The starting design is a nanobody that sits against a bacterial MmcQ/YjbR family DNA-binding protein, mainly through its CDR3 loop.

Target: MTGRQNKSRTRTRKTEPVGIETVREIALALPGVEEGLSSGCPTFRVRGKIVAKLHRDGDSLLIKIDYLKRDILTNADPETFYVTDFYSCYPMVFVRLARVSRDVLRDLLVAAWRIEAPKRLVETYEGLKTDV

Starting binder: QVQLVESGGGSVQAGGSLRLSCAASGSISSFKALAWFRQAPGKGREGVAVIFRDIGRADAVKGRFTISQDNAKNTLYLQMNSLKPEDTAMYYCAASRSDDLDAFKDPDSPGVYWGQGTQVTVSS

The predicted pose of the binder on its target:
Amino acid sequence: MTGRQNKSRTRTRKTEPVGIETVREIALALPGVEEGLSSGCPTFRVRGKIVAKLHRDGDSLLIKIDYLKRDILTNADPETFYVTDFYSCYPMVFVRLARVSRDVLRDLLVAAWRIEAPKRLVETYEGLKTDV
Amino acid sequence: QVQLVESGGGSVQAGGSLRLSCAASGSISSFKALAWFRQAPGKGREGVAVIFRDIGRADAVKGRFTISQDNAKNTLYLQMNSLKPEDTAMYYCAASRSDDLDAFKDPDSPGVYWGQGTQVTVSS
């Protein structure tokens, strides 16, 4: 007998605030991710490679992304996702934490981690998700 | 101390090409990021292209510029094709011991080195 998949989660209807503590919760749960400082800002790395970094203004997260997905996001929701001229040649996007949902932030952090993480860590993570 | 010296700048007609060189006095393999920046009069310094040692990536501004390196010669290159008048600027090579591009924004950042620049002028 197959029960119906229910998307019910929390009872709250309000979007929870997203901030640096939410970023920490998500990023540090990913295999091999460590927090440090770079240019005085919280920075998350896997095996020494930057996955995400808090912008100096404290309001935006700079996150690793492929250029095609960056173009899609910045065109679809420019108030949440943007890039500066300085970073145009670097495969990253700024995410306004006050505007992004927790679920979107998690998906972006997992995707950023998958870009930089060793193949073995990715395969282990994919296996754990399959085994539920 | 590492010194960076740019060459290859000059005047060129629109549509032309130039190749910039940056000679380093020390080993460029010790840096995590090698980059070219440019600054037009009255504007801020902007990134043009970067190589990250550990990632092996090279990204070029607008698809017309290509960054490369020759470790044996301790030299970084910028090939600039299809030049436009808006490419007129002072071009700087830079090197950082950090893979964080924000290190280049602070002129006092430790482990970051800059050349003195080479002028590129593109006439219409």
């Amino acid at each position: 007998m197959t029960g119906r998949q229910n998307k019910s989660r929390t009872r709250t209807r309000k979007t929870e605030p997203v901030g640096i503590e939410t970023v920490r919760e998500i990023a540090l749960a990913l295999p091999g991710v460590e927090e440090g400082l770079s240019s005085g800002c919280p920075t998350f790395r896997v095996r020494g490679k930057i996955v995400a970094k808090l912008h100096r203004d404290g309001d935006s997260l700079l996150i690793k992304i492929d250029y095609l997905k960056r173009d899609i996001l910045t065109n679809a929701d420019p108030e949440t996702f943007y890039v500066t001229d300085f970073y145009s040649c670097y495969p990253m996007v700024f995410v306004r934490l006050a505007r992004v949902s927790r679920d979107v932030l998690r998906d972006l952090l997992v995707a950023a981690w998958r870009i930089e993480a060793p193949k073995r860590l990715v395969e282990t993570y994919e296996g754990l998700k399959t085994d539920v | 101390q590492v010194q960076l010296v740019e060459s290859g700048g000059g005047s060129v007609q629109a549509g032309g090409s130039l190749r910039l060189s940056c000679a380093a006095s020390g080993s460029i393999s010790s840096f995590k990021a090698l980059a070219w920046f440019r600054q037009a009069p009255g504007k801020g310094r902007e990134g043009v292209a970067v190589i990250f040692r550990d990632i092996g990536r090279a990204d070029a501004v607008k698809g017309r510029f290509t960054i490369s390196q020759d470790n044996a010669k301790n030299t970084l290159y910028l090939q600039m094709n299809s030049l436009k008048p808006e490419d007129t600027a002072m071009y700087y090579c830079a090197a950082s011991r950090s893979d964080d591009l924000d290190a280049f924004k602070d002129p006092d950042s430790p482990g970051v080195y800059w050349g003195q620049g080479t002028q590129v002028t593109v006439s219409s």

All structures here are predicted, and the binding verdicts are computed from them rather than measured. Numbering runs sequentially along each chain, and residues are the binder's unless marked as the target's.

In CDR3, D99 forms a salt bridge with target R45, while D100 and D102 both pair with target K53. L101 rests against target F86, Y87 and Y90. Framework F37 and CDR3's K105 also meet target F86, and CDR2's F52 leans on target Y90. This design is our first template, the best so far, against which candidates are judged.

## Candidate 1

Suppose D to Y at positions 99 and 100 and D to K at position 102 were present. Would the nanobody become a poorer binder?

Prediction: Yes, a far poorer one. No reliable pose emerges. All three salt bridges to target R45 and K53 lose their acidic partner, a likely cause, though the mutations cannot be weighed separately.

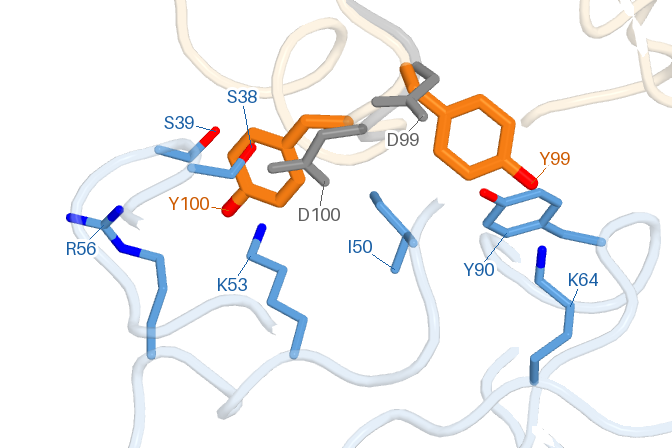
D to Y at positions 99 and 100, overlaid on the template pose, with old side chains gray, new ones orange, and target residues including I50 and K53 blue. Throughout, dashed lines are the polar contacts of just the one model drawn; the text counts only contacts that most of the models share.

## Candidate 2

Is it true, as my colleague thinks, that R to P at position 57 with A to D at position 103 weakens binding?

Prediction: Yes, binding is weaker. R57 has no stable contact and A103 only grazes target S39. With the new placement uncertain, the contacts do not explain the loss.

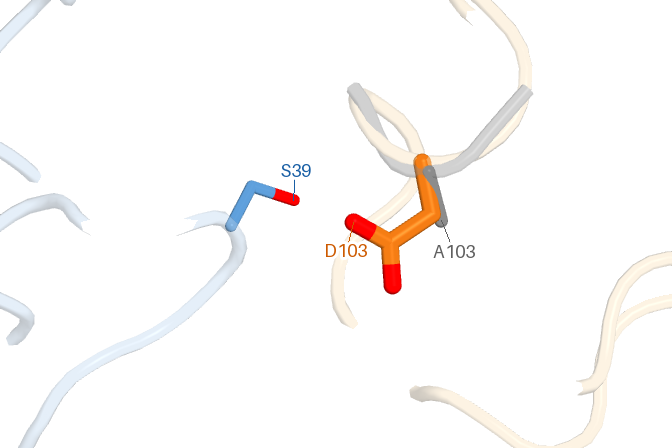
A to D at position 103, overlaid on the template pose beside target S39.

## Candidate 3

With F to Y at position 52, D to G at position 99 and D to T at position 102, does the nanobody bind less or more avidly?

Prediction: Far less avidly. The candidate has no convincing pose. Tyrosine keeps a ring where F52 meets target Y90, but glycine and threonine cannot form salt bridges with target R45 and K53, which plausibly matters more.

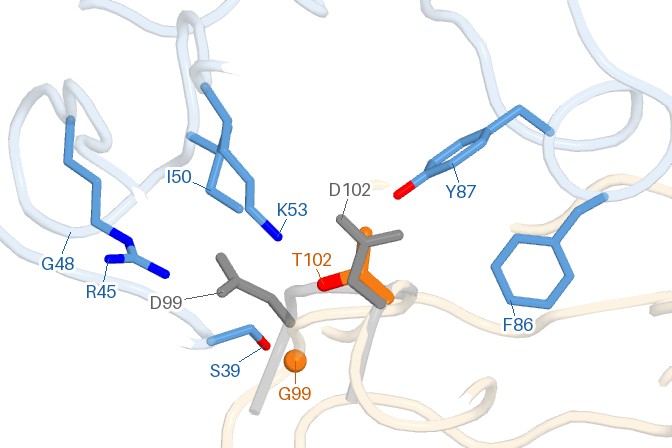
D to G at position 99 and D to T at position 102, overlaid near target R45, K53 and Y87.

## Candidate 4

Assuming F to L at position 52 and I to L at position 55 were built in, would the candidate beat the template?

Prediction: Probably not; it would fall short. Its position on the target is unresolved. I55 only brushes target K64 and E116, so losing the flat ring against target Y90 may be the greater cost.

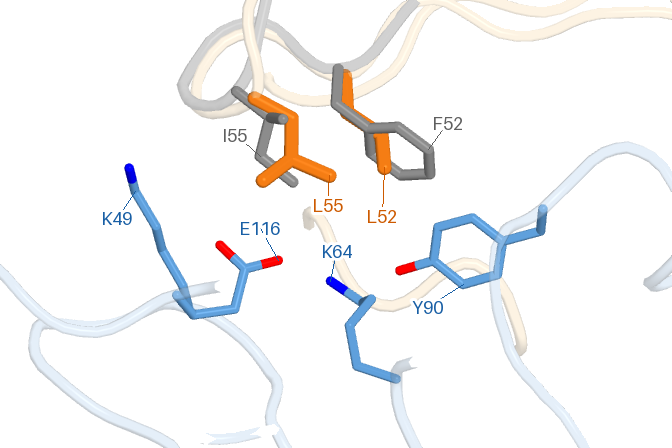
F to L at position 52 and I to L at position 55, overlaid near target K64, Y90 and E116.

## Candidate 5

Suppose we make V to W at position 50, F to W at position 104 and K to W at position 105. Would binding suffer?

Prediction: Yes, severely. In the template, V50 skims target C89, while F104 lightly touches target F86 and K105 packs against it. Three tryptophans may overcrowd this patch, though there is no dependable pose to check.

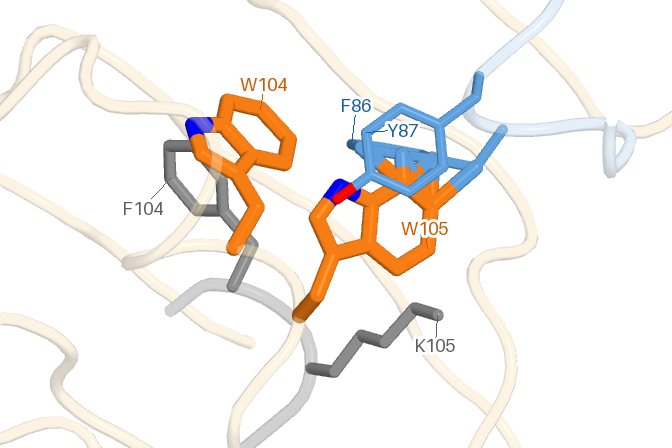
F to W at position 104 and K to W at position 105, with target F86 and Y87.

## Candidate 6

My colleague expects R to S at position 57 with D to Y at position 99 to bind more poorly than the template. Do you agree?

Prediction: It binds much more poorly. No clear pose is found. R57 has no lasting contact to lose, whereas D99 pairs with target R45, so the missing charge is the likelier cause.

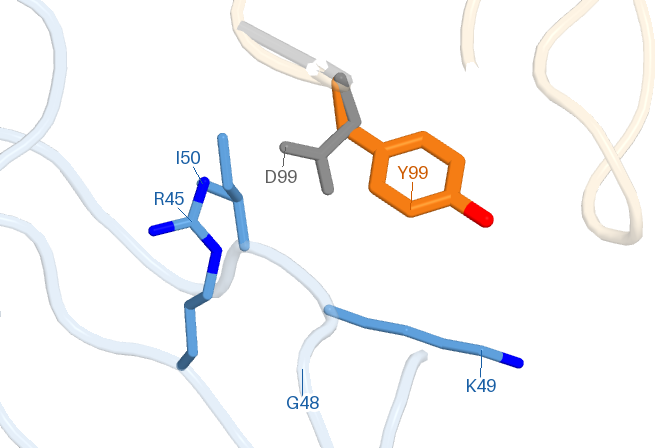
D to Y at position 99, overlaid near target R45 and I50.

## Candidate 7

Can you tell whether R to K at position 57, S to D at position 98 and F to W at position 104 make binding less or more avid?

Prediction: Much less avid. The old residues contribute little, with S98 just reaching target S38 and F104 just reaching target F86. The candidate cannot be placed reliably, and these slight contacts leave the drop unexplained.

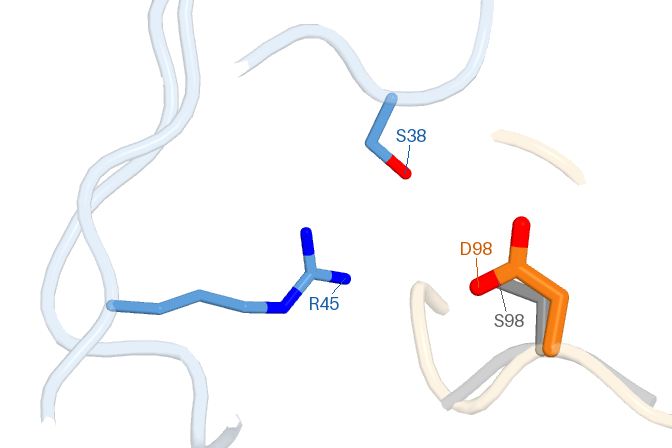
S to D at position 98, overlaid near target S38 and R45.

## Candidate 8

Would a candidate with L to K at position 101, A to P at position 103 and K to R at position 105 beat the template?

Prediction: Probably not; it would fall far short. No trustworthy pose remains. Lysine puts a charge where leucine nestles among target F86, Y87 and Y90, and proline may distort the loop. Either could contribute, as could altering K105 beside target F86.

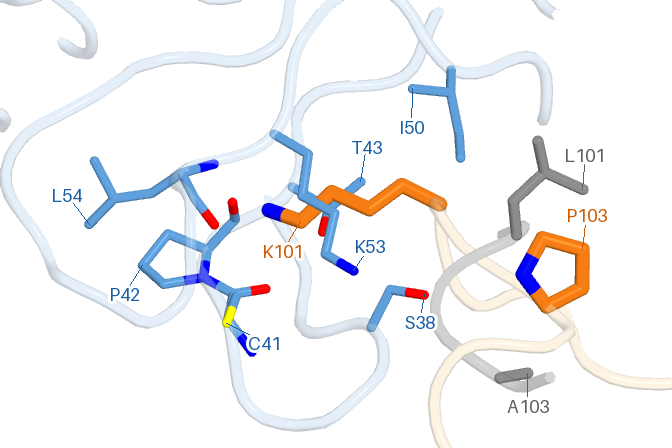
L to K at position 101 and A to P at position 103, overlaid near target S38, I50 and K53.

## Candidate 9

Suppose F to H at position 52, I to K at position 55 and R to P at position 57 were present. Would this be a poorer binder?

Prediction: No, a far better one. The nanobody shifts, and CDR2 engages more fully. H52 packs against target Y90 and P91 and makes a backbone-to-backbone hydrogen bond with target C89. K55 gains a salt bridge to target E116 and a backbone hydrogen bond with target Y67, despite the like charge of target K64 nearby. P57 rests on target Y67 and C89.

V50 also gains contacts with target F86 and Y90, while L101 and K105 leave target F86 and D102 loses its hydrogen bond to target Y87. The broader CDR2 contact seems to outweigh those losses, though no single mutation can take credit. This candidate becomes the template.

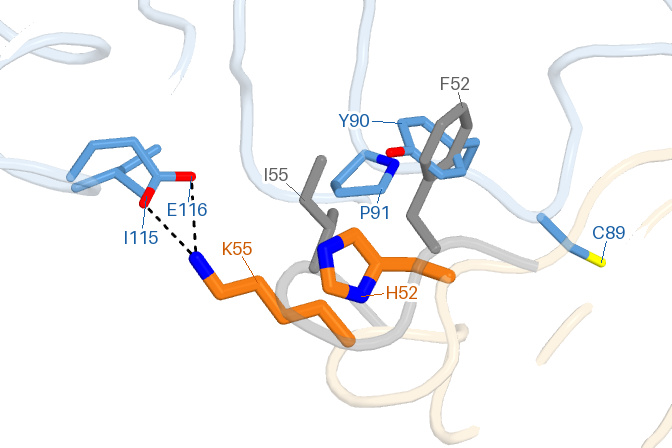
F to H at position 52 and I to K at position 55 near target C89, Y90 and E116, with the old binder overlaid on the new pose.

## Candidate 10

Is my colleague right that P to T at position 57, D to N at position 100 and K to Y at position 105 weaken binding?

Prediction: Yes, greatly. The pose becomes uncertain. Asparagine resembles D100 in shape but lacks the charge that pairs with target K53, and the proline against target Y67 and C89 is gone too. The lost salt bridge is a reasonable suspect.

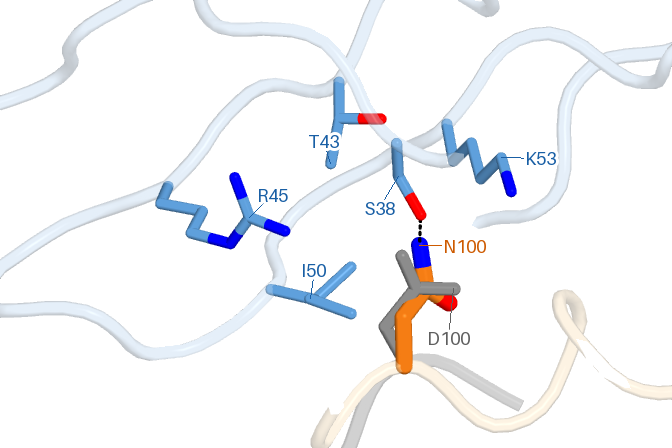
D to N at position 100, with target S38, I50 and K53.

## Candidate 11

Given A to V at position 33, G to I at position 56 and P to G at position 57, is binding less or more avid?

Prediction: About equally avid. Neither V33 nor I56 finds a steady partner, and G57 only grazes target Y67 and C89. The pose shifts, trading V50's contacts with target F86 for new contacts at target D85, S88 and C89. Proline appears dispensable, but the template stays unchanged.

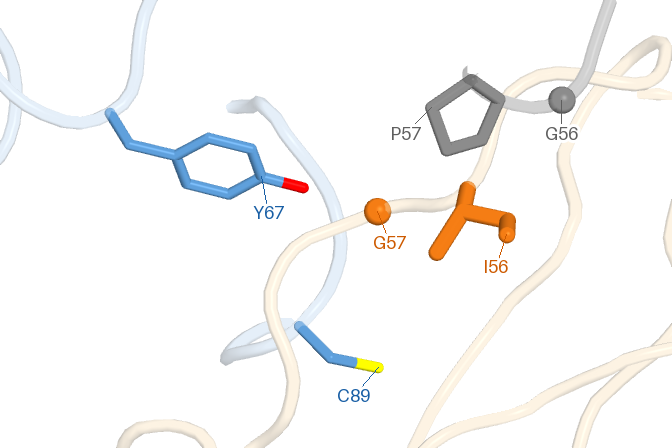
G to I at position 56 and P to G at position 57 near target Y67 and C89, with the old binder overlaid on the new pose.

## Candidate 12

Assuming K to I at position 55, P to R at position 57 and K to Y at position 105 were built in, would the candidate beat the template?

Prediction: Most likely, yes. In a shifted pose, I55 meets target P91, R57 lies against target Y67, and Y105 packs against target R56 and F86. L101 regains target F86, and D102 hydrogen-bonds to target H55.

The salt bridge to target E116 is lost, but the two departing lysines sit near target K64 and R56, so relief of repulsion may help. All three mutations carry forward.

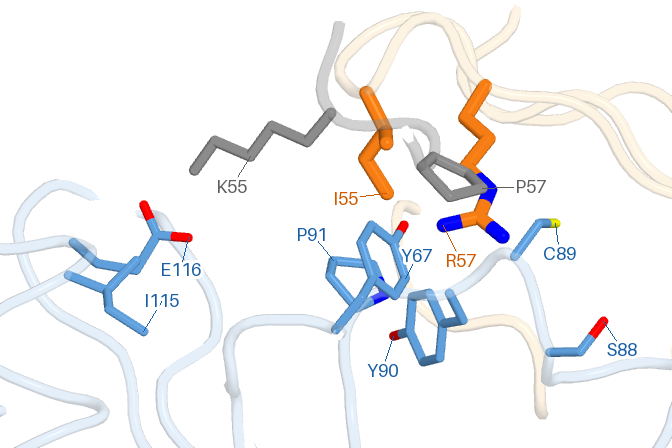
K to I at position 55 and P to R at position 57, with target Y67, P91 and E116.

## Candidate 13

Suppose we add V to A at position 50 and D to N at position 59. Would binding be poorer?

Prediction: No, better. A50 still packs against target F86 and restores a backbone-to-backbone hydrogen bond with it, perhaps because a smaller side chain eases the approach. N59 gives up D59's contact with target C89, and D106 leaves target S39. Both mutations enter the template.

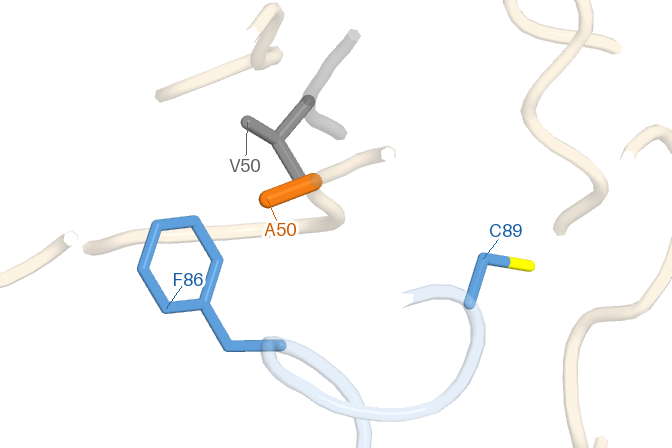
V to A at position 50, with target F86 and C89.

## Candidate 14

My colleague suspects that I to T at position 51, H to F at position 52 and G to S at position 56 weaken binding. What is your opinion?

Prediction: The candidate binds more strongly. F52 keeps histidine's packing against target Y90 and P91, T51 eases off target C89, and S56 has no consistent contact. L101 gains a backbone hydrogen bond with target Y90, and D106 returns to target S39.

Losses include A50's backbone bond, I55's packing and a salt bridge from D102 to target R56. Phenylalanine's less polar ring may suit this patch, but the mixed changes do not settle the cause. This becomes the template.

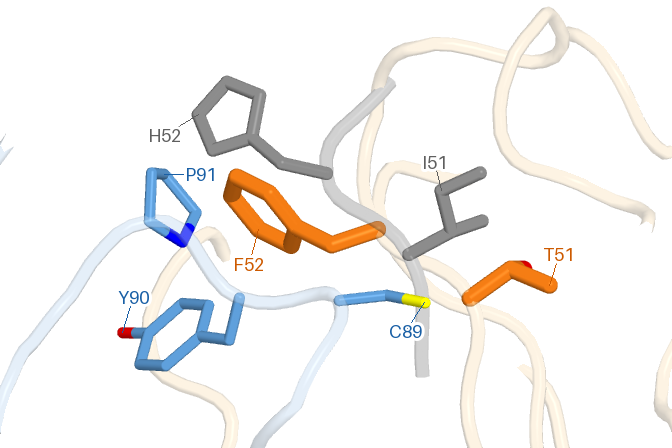
I to T at position 51 and H to F at position 52, with target C89, Y90 and P91.

## Candidate 15

Would A to I at position 35 with D to L at position 99 bind less or more avidly than the template?

Prediction: Far less avidly. No credible pose results. Leucine cannot replace D99's salt bridge to target R45, and isoleucine may crowd target F86 where A35 fits. Neither mutation is kept.

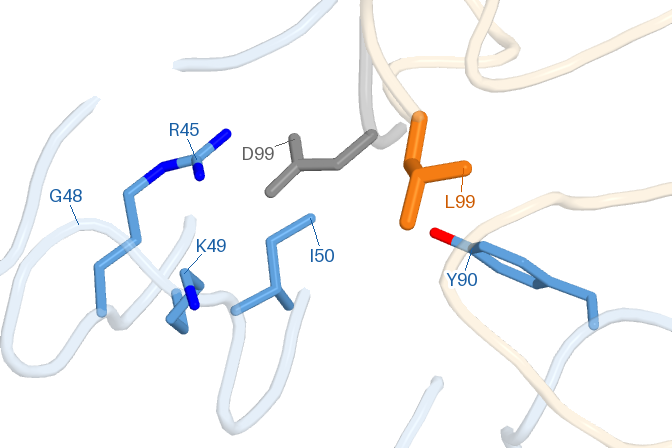
D to L at position 99, overlaid near target R45, I50 and Y90.

## What the predictions favor

Candidate 14 is the best overall, predicted to bind far better than the start, with a confidently modelled interface. Positions 52, 55 and 57 are back to their original residues, leaving A50, T51, S56, N59 and Y105 as the differences.

Final binder: QVQLVESGGGSVQAGGSLRLSCAASGSISSFKALAWFRQAPGKGREGVAATFRDISRANAVKGRFTISQDNAKNTLYLQMNSLKPEDTAMYYCAASRSDDLDAFYDPDSPGVYWGQGTQVTVSS

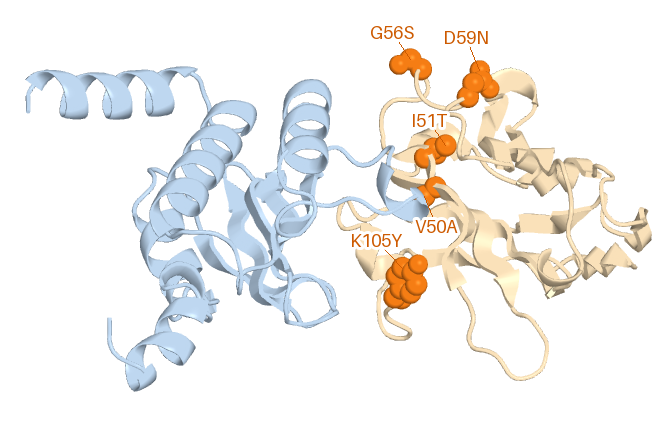
The final complex, with the target pale blue, the binder pale orange and side chains that differ from the start as orange spheres.

The predictions favor an acidic CDR3, with D99 facing target R45 and both D100 and D102 facing target K53. They also favor nonpolar cover for the target's aromatic patch: L101 against target F86, Y87 and Y90, a ring at position 52 against target Y90 and P91, and small A35 and A50 alongside aromatic F37, F104 and Y105 around target F86. Positions 55 and 57 accept more varied chemistry.

Avoid removing the three aspartates' charges, putting a charge at position 101, or crowding target F86 with tryptophans. Each of these changes appears only alongside other mutations, but every candidate carrying one is predicted to bind far worse.